Biochemist: The target is a DUF2789 domain-containing protein: MDTSKHTFSTLFQQLGLAADSDSIEDFIVRYSPLPSEVALQDAPFWSDSQAQFLEEGLEDDSDWAEIIDELDARMRH

The starting antibody Fv, numbered sequentially along each chain, is: VH: QVQLVQSGAEVKKPGASVKVSCKGSGYNFAQPVIHWVRQAPGQRLEWIGEIHIFWLIAKYNQKFKGRVTLTVDISASTAYMELSSLRSEDTAVYYCARMVYTRYYFSSIWGQGTLVTVSS VL: DVVMTQSPLSLPVTPGEPASISCRSSQSIRKSYSLRRLNWYLQKPGQSPQLLIYGASNRASGVPDRFSGSGSGTDFTLKISRVEAEDVGVYYCMQYTHSSFTFGQGTKVEIK

Here is the predicted structure of the unmutated complex.
Amino acid sequence: MDTSKHTFSTLFQQLGLAADSDSIEDFIVRYSPLPSEVALQDAPFWSDSQAQFLEEGLEDDSDWAEIIDELDARMRH
Amino acid sequence: QVQLVQSGAEVKKPGASVKVSCKGSGYNFAQPVIHWVRQAPGQRLEWIGEIHIFWLIAKYNQKFKGRVTLTVDISASTAYMELSSLRSEDTAVYYCARMVYTRYYFSSIWGQGTLVTVSS
Amino acid sequence: DVVMTQSPLSLPVTPGEPASISCRSSQSIRKSYSLRRLNWYLQKPGQSPQLLIYGASNRASGVPDRFSGSGSGTDFTLKISRVEAEDVGVYYCMQYTHSSFTFGQGTKVEIK
Repeated sequence: MDTSKHTFSTLFQQLGLAADSDSIEDFIVRYSPLPSEVALQDAPFWSDSQAQFLEEGLEDDSDWAEIIDELDARMRH
Repeated sequence: QVQLVQSGAEVKKPGASVKVSCKGSGYNFAQPVIHWVRQAPGQRLEWIGEIHIFWLIAKYNQKFKGRVTLTVDISASTAYMELSSLRSEDTAVYYCARMVYTRYYFSSIWGQGTLVTVSS
Repeated sequence: DVVMTQSPLSLPVTPGEPASISCRSSQSIRKSYSLRRLNWYLQKPGQSPQLLIYGASNRASGVPDRFSGSGSGTDFTLKISRVEAEDVGVYYCMQYTHSSFTFGQGTKVEIK
């Protein structure tokens, strides 16, 4: 399995968000740290379609799982 | 001990508003998600909405959007639900609940409930 | 919106006997990371709801092991291996998504 096909840029494009490195960094800074009591996909700043994409990316053995987990880790610091 | 203590019962006329309070103790109030759920006599539990205290973002059941407002006073460790334009079918017990749901775990702690009676 | 349908709606039981409650969702219930988004609650007479089962099959803290949950997809079951008098009340299944929480109609368990 090639787990290196996705980046934060491709993830943010799929989420319909600005996907340049500065925009990604601003997003992460704006919403971090995620409270320990909330799962990433349950944070209230996602649209319903964004939350569903994240949940499906984690549950369906998708090739998105690694980069979604990386975003989660990056936002809990 | 984590506790949610709600304000007392209310009797309202149709067209009025009601504001129910939910005071928390025994946990870090600034982080949790507070949910509001109601139960009309003999009916199922019905979700009204939630407020994420860390970001101060509320989400609502579409059935109540436009009539319900969820707010919080962090310094008082208190969440509020205000329901406007009351009708007789809004007669119910209103609960607040603190819910935690992580990757591996779910828990909930509920307030004691607040009876709101809407009658002419 | 997801619709949760419970059966039976009324369940008279004899103490010491098993009980089984079914919950069906209108849409498949997926995991969130490692958990199904399906919980069971008991509302005892005059009390607030209390969590029994989370993630379809995990007992909440302090819940006796006579309670068990199972299921996946659209079909879920709560079982009580030996009903006790303290188990009377209304049992609700509940599912949640990012933006909604939905309860079943409830199953009233009472001693016959």

Structural biologist: All structures and outcomes here are computed, not measured in an assay.

Biochemist: The first design is heavy-chain Gln31Tyr+Ile57Trp. Gln31 in CDR-H1 grazes target Pro35 and Glu37, and Ile57 in CDR-H2 rests on target Pro44. How does predicted affinity change?

Structural biologist: It falls, so the start remains the baseline. Neither new side chain can be placed reliably, and either replacement could be responsible.

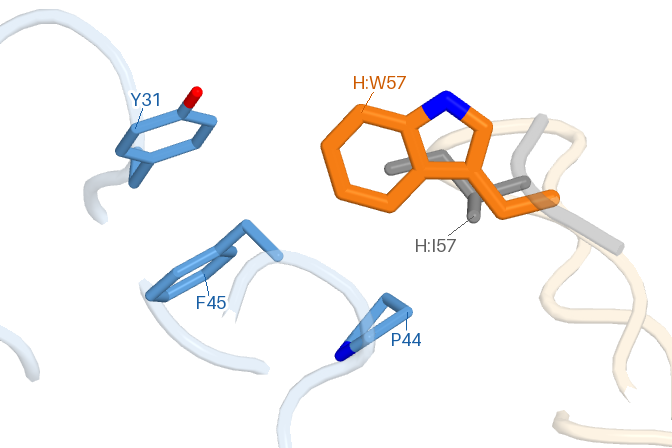
Heavy-chain Ile57Trp near target Tyr31, Pro44 and Phe45, with the old side chain gray, the new one orange and target residues blue. Dashes in these pictures mark polar contacts in a single prediction; the discussion ignores those that don't recur across predictions.

Biochemist: Heavy-chain Val33 in CDR-H1 just reaches target Val38. Does Val33Tyr affect predicted binding?

Structural biologist: It seems to: predicted binding weakens sharply. The tyrosine's position is uncertain, though there may be too little room for its ring.

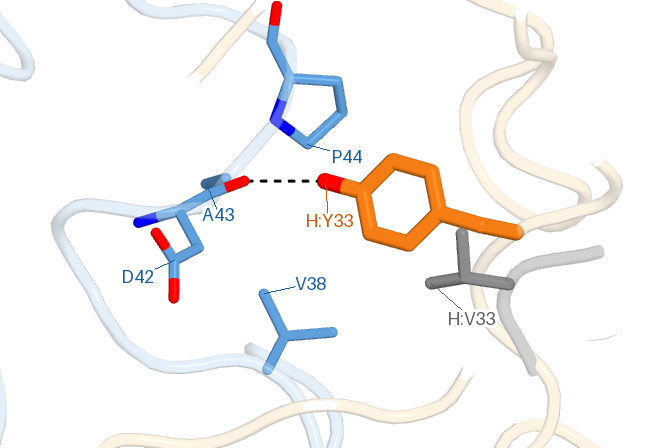
Heavy-chain Val33Tyr near target Val38, Asp42 and Pro44.

Biochemist: Light-chain His98 in CDR-L3 lies against target Asp42 and Ala51, and hydrogen-bonds to target Asp48 and the Ala43 backbone. True or false: His98Phe and the baseline are predicted to bind about equally?

Structural biologist: False; the variant is predicted to bind far worse. Its geometry is unresolved, but phenylalanine cannot make histidine's side-chain hydrogen bonds, a plausible cause.

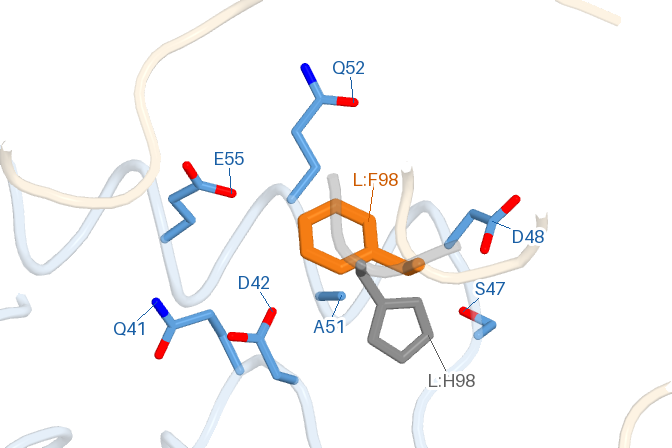
Light-chain His98Phe near target Asp42, Asp48 and Ala51.

Biochemist: Heavy-chain Pro32 in CDR-H1 brushes target Glu37. Is Pro32Ala predicted to be a poorer binder?

Structural biologist: No, a better one, and it becomes the baseline. Alanine also only brushes Glu37, while light-chain Tyr33 gains a backbone-to-backbone hydrogen bond with target Leu58. The local contacts don't explain the gain; perhaps removing proline relaxes the loop.

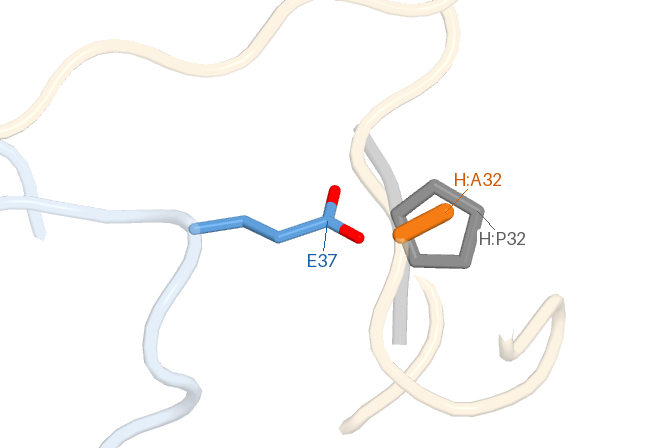
Heavy-chain Pro32Ala near target Glu37.

Biochemist: Heavy-chain Tyr101 in CDR-H3 leans on target Asp42, and its backbone hydrogen-bonds to those of target Glu37 and Ala39. Does Tyr101Gln impair modelled binding?

Structural biologist: No, it improves it, and the replacement is kept. Glutamine retains the backbone bonds and adds a hydrogen bond to Asp42, whose carboxylate probably suits an amide better than a ring. Elsewhere, heavy-chain Gln31 settles on target Pro35 and light-chain Ser99 bonds to target Asp48, while heavy-chain His52 leaves target Val38.

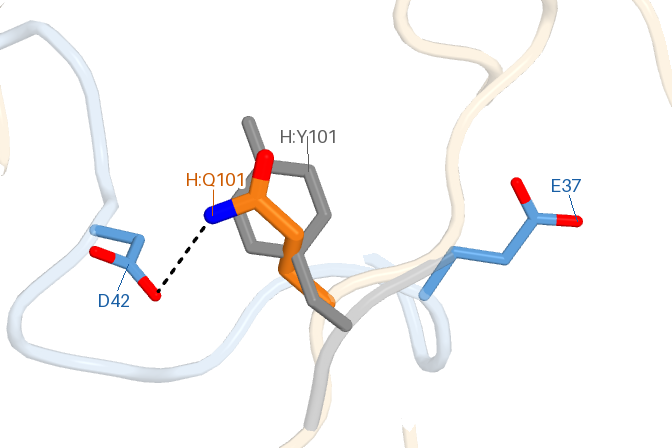
Heavy-chain Tyr101Gln near target Glu37 and Asp42.

Biochemist: Heavy-chain Gln31 now touches target Pro35, and heavy-chain His52 in CDR-H2 touches target Pro44. What does Gln31Ser+His52Phe do to predicted affinity?

Structural biologist: Predicted affinity rises, and both replacements join the baseline. Serine stays on Pro35, while phenylalanine spans target Val38 and Pro44. Heavy-chain Trp55 also gains target Val38, giving up Ala43. Better nonpolar packing is a likely reason, but neither replacement can be credited alone.

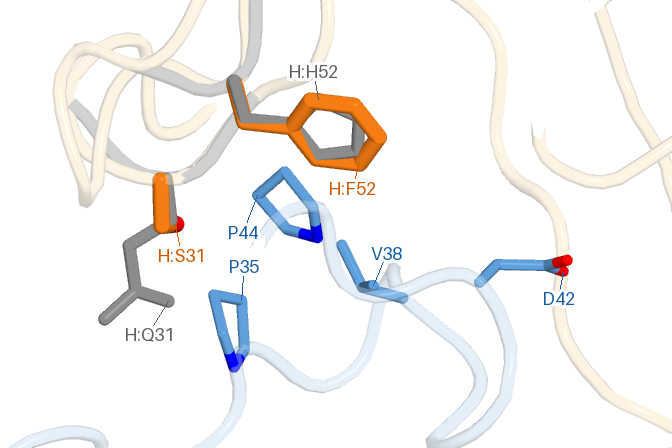
Heavy-chain Gln31Ser+His52Phe near target Pro35, Val38 and Pro44.

Biochemist: With heavy-chain Phe52 against target Val38 and Pro44, does Phe52Tyr affect predicted binding?

Structural biologist: It appears to: predicted binding weakens. Tyrosine keeps both contacts and hydrogen-bonds to the target's Asp42 backbone, but light-chain Arg30 loses its salt bridge to target Glu59. The new bond may not repay the cost of taking a hydroxyl out of water.

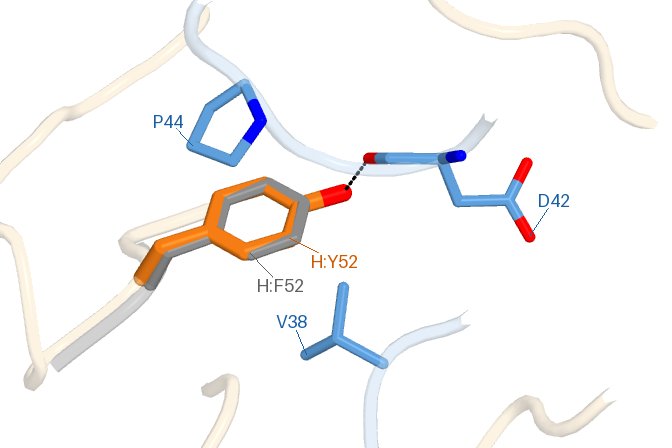
Heavy-chain Phe52Tyr near target Val38, Asp42 and Pro44.

Biochemist: Heavy-chain Ser31 contacts target Pro35, and heavy-chain Lys59 in CDR-H2 contacts target Pro44. Suppose I claim that Ser31Thr+Lys59Ser roughly matches the baseline in predicted binding. True or false?

Structural biologist: True, and the baseline stays. Threonine still meets Pro35, while the serine at 59 makes no lasting contact with the target. The lysine's contact seems dispensable, unless threonine compensates.

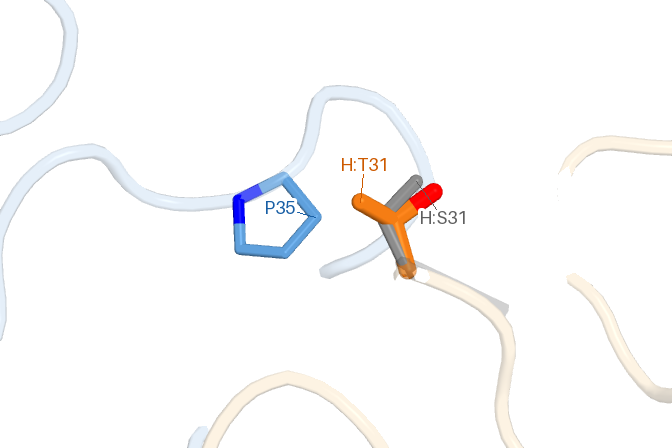
Heavy-chain Ser31Thr near target Pro35.

Biochemist: Heavy-chain Trp55 in CDR-H2 covers target Leu34, Pro35, Val38, Pro44 and Phe45, and hydrogen-bonds to the target's Tyr31 backbone. Heavy-chain Thr102 in CDR-H3 skims target Ser36, Glu37 and Ala39. Is Trp55Tyr+Thr102Leu predicted to be a poorer binder?

Structural biologist: Yes, much poorer. Tyrosine keeps the hydrogen bond and lies against target Tyr31, Pro35, Pro44 and Phe45, but loses Leu34 and Val38. Leucine presses on target Glu37 and Val38, and light-chain His98 loses target Trp46. Altered packing at 55 or crowding at 102 could be responsible; this design cannot separate them.

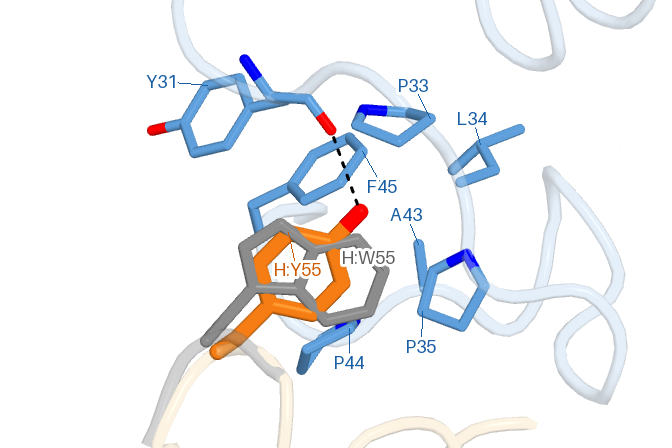
Heavy-chain Trp55Tyr near target Tyr31, Leu34, Pro35, Pro44 and Phe45.

Biochemist: Heavy-chain Ile57 sits on target Pro44. Does Ile57Ala impair computed binding?

Structural biologist: Yes, it does. Alanine still reaches Pro44, but heavy-chain Trp55 loses its bond to target Tyr31, heavy-chain Phe54 loses target Ser32, and light-chain His98 loses target Trp46. Isoleucine's bulk may help seat its neighbours.

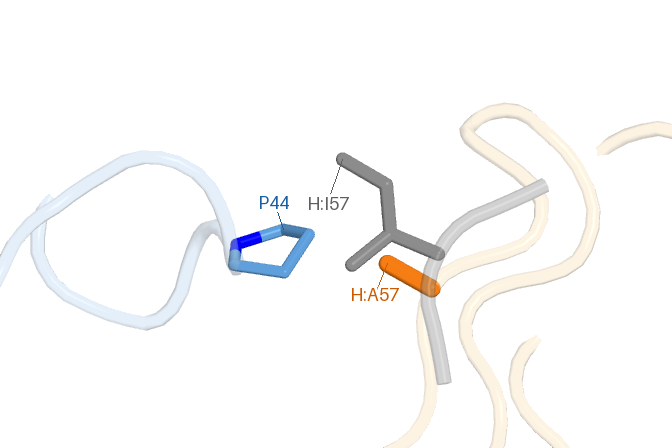
Heavy-chain Ile57Ala near target Pro44.

Biochemist: Heavy-chain Phe54 in CDR-H2 lies along target Ser32, Pro33 and Pro35, and heavy-chain Val100 in CDR-H3 meets target Glu37. How does predicted affinity respond to Phe54Ile+Val100Lys?

Structural biologist: It holds steady, and neither replacement is kept. Isoleucine touches only Pro35, which heavy-chain Ser31 releases, and heavy-chain Trp55 gains target Ala43. Lysine rests against Glu37 without a salt bridge. The ring at 54 may be unnecessary, although opposing effects could cancel.

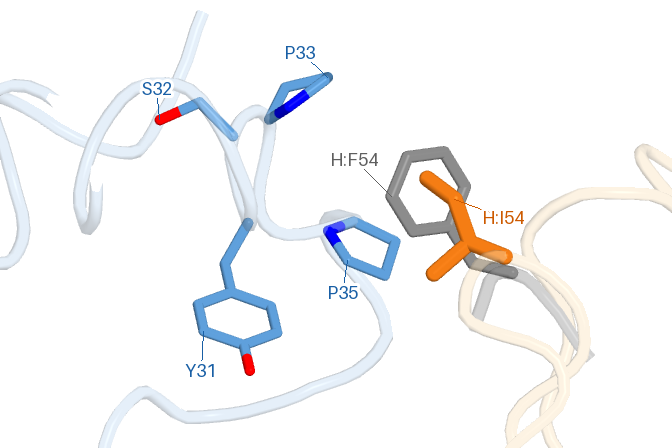
Heavy-chain Phe54Ile near target Ser32, Pro33 and Pro35.

Biochemist: Does heavy-chain Phe52Ser, replacing the ring on target Val38 and Pro44, affect predicted binding?

Structural biologist: It seems to: predicted binding weakens greatly. Serine keeps Pro44 but loses Val38, while heavy-chain Ile57 picks up target Phe45. A small polar side chain probably leaves this nonpolar patch poorly covered.

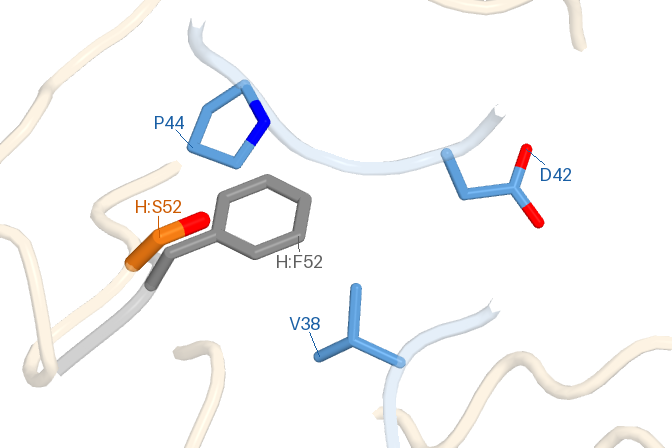
Heavy-chain Phe52Ser near target Val38, Asp42 and Pro44.

Biochemist: Heavy-chain Trp55 bonds to the target's Tyr31 backbone and covers its patch around Pro35 and Pro44. True or false: Trp55Leu is predicted to bind about as well as the baseline?

Structural biologist: True, and tryptophan stays. Leucine lacks the hydrogen bond but touches target Tyr31, Pro44 and Phe45, which apparently suffices. That casts suspicion on heavy-chain Thr102Leu in the earlier pair, without clearing Trp55Tyr.

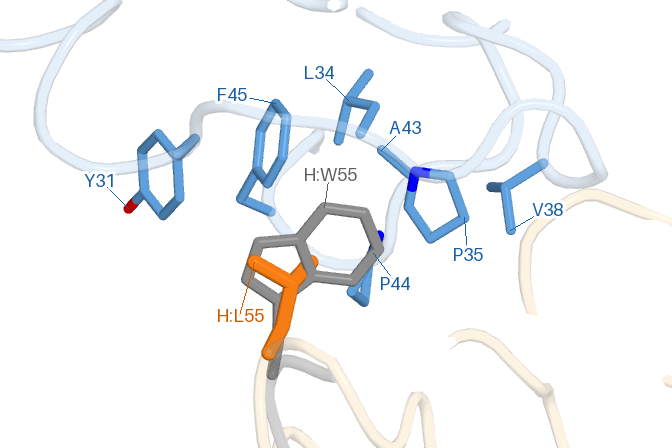
Heavy-chain Trp55Leu near target Tyr31, Pro44 and Phe45.

Biochemist: Heavy-chain Phe52Leu changes the side chain facing target Val38 and Pro44. Is this design expected to be a poorer binder?

Structural biologist: Yes, by a wide margin. Leucine only grazes target Val38, Asp42 and Pro44. Heavy-chain Ser31 loses target Pro35 and heavy-chain Phe54 loses target Ser32 and Pro33, though heavy-chain Trp55 gains target Ala43. Being nonpolar seems insufficient here; phenylalanine's reach and flat shape probably matter.

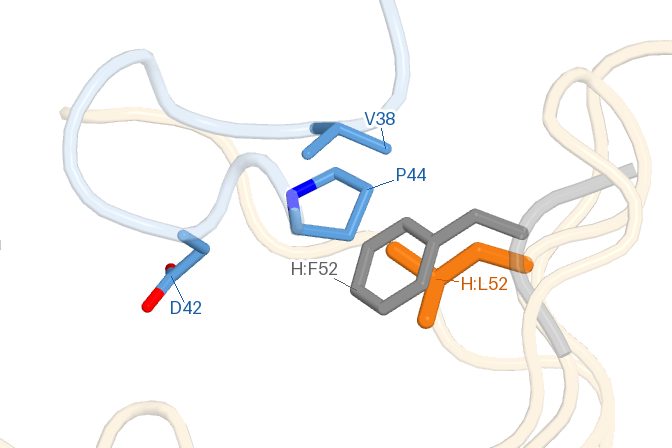
Heavy-chain Phe52Leu near target Val38, Asp42 and Pro44.

Biochemist: Heavy-chain Phe54 contacts target Ser32, Pro33 and Pro35. Does Phe54Lys impair predicted binding?

Structural biologist: No, it improves it, making a new baseline. Lysine keeps both prolines but loses Ser32, and heavy-chain Trp55 loses target Val38. These contacts don't explain the gain. A positive charge may suit this acidic target, although the lysine shows no salt bridge.

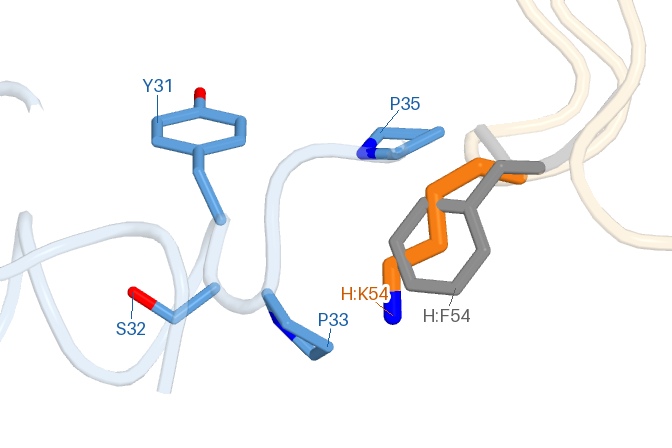
Heavy-chain Phe54Lys near target Ser32, Pro33 and Pro35.

Biochemist: Which design ranks highest overall?

Structural biologist: Heavy-chain Gln31Ser+Pro32Ala+His52Phe+Phe54Lys+Tyr101Gln, which has a confidently modelled interface and is predicted to bind far better than the start: VH: QVQLVQSGAEVKKPGASVKVSCKGSGYNFASAVIHWVRQAPGQRLEWIGEIFIKWLIAKYNQKFKGRVTLTVDISASTAYMELSSLRSEDTAVYYCARMVQTRYYFSSIWGQGTLVTVSS VL: DVVMTQSPLSLPVTPGEPASISCRSSQSIRKSYSLRRLNWYLQKPGQSPQLLIYGASNRASGVPDRFSGSGSGTDFTLKISRVEAEDVGVYYCMQYTHSSFTFGQGTKVEIK

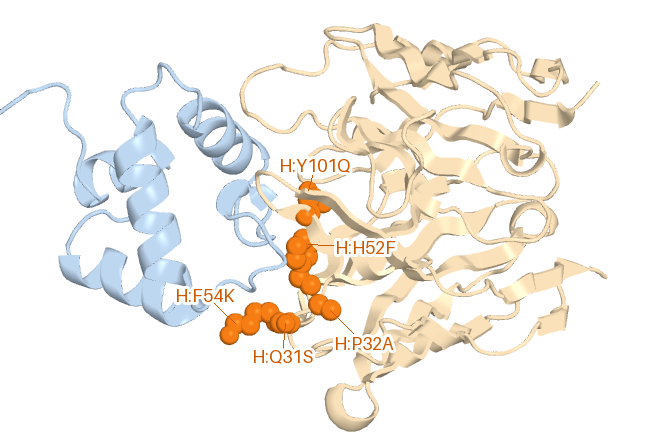
The whole final complex, with the target pale blue, the binder pale orange and side chains that differ from the start as orange spheres.

Biochemist: What does this target want from a binder?

Structural biologist: The predictions favor nonpolar packing on target Pro35, Val38, Pro44 and Phe45. On the heavy chain, that means phenylalanine at 52, tryptophan or leucine at 55 and isoleucine at 57. They also favor heavy-chain alanine at 32, lysine at 54 and a hydrogen-bonding glutamine at 101, while serine or threonine appears acceptable at 31.

The target's acidic residues take polar and positive partners. Light-chain His98 and Ser99 hydrogen-bond to target Asp48. In the final model, salt bridges join heavy-chain Arg98 to target Glu37, heavy-chain Arg103 to target Asp69 and Asp72, light-chain Arg30 to target Glu56 and Glu59, and light-chain Arg37 to target Asp42 and Glu55, though no design varies these arginines.

The predictions disfavor phenylalanine at light-chain 98 and, on the heavy chain, tyrosine at 33, alanine at 57, and serine, leucine or tyrosine at 52. Heavy-chain Gln31Tyr+Ile57Trp and Trp55Tyr+Thr102Leu are disfavored as pairs.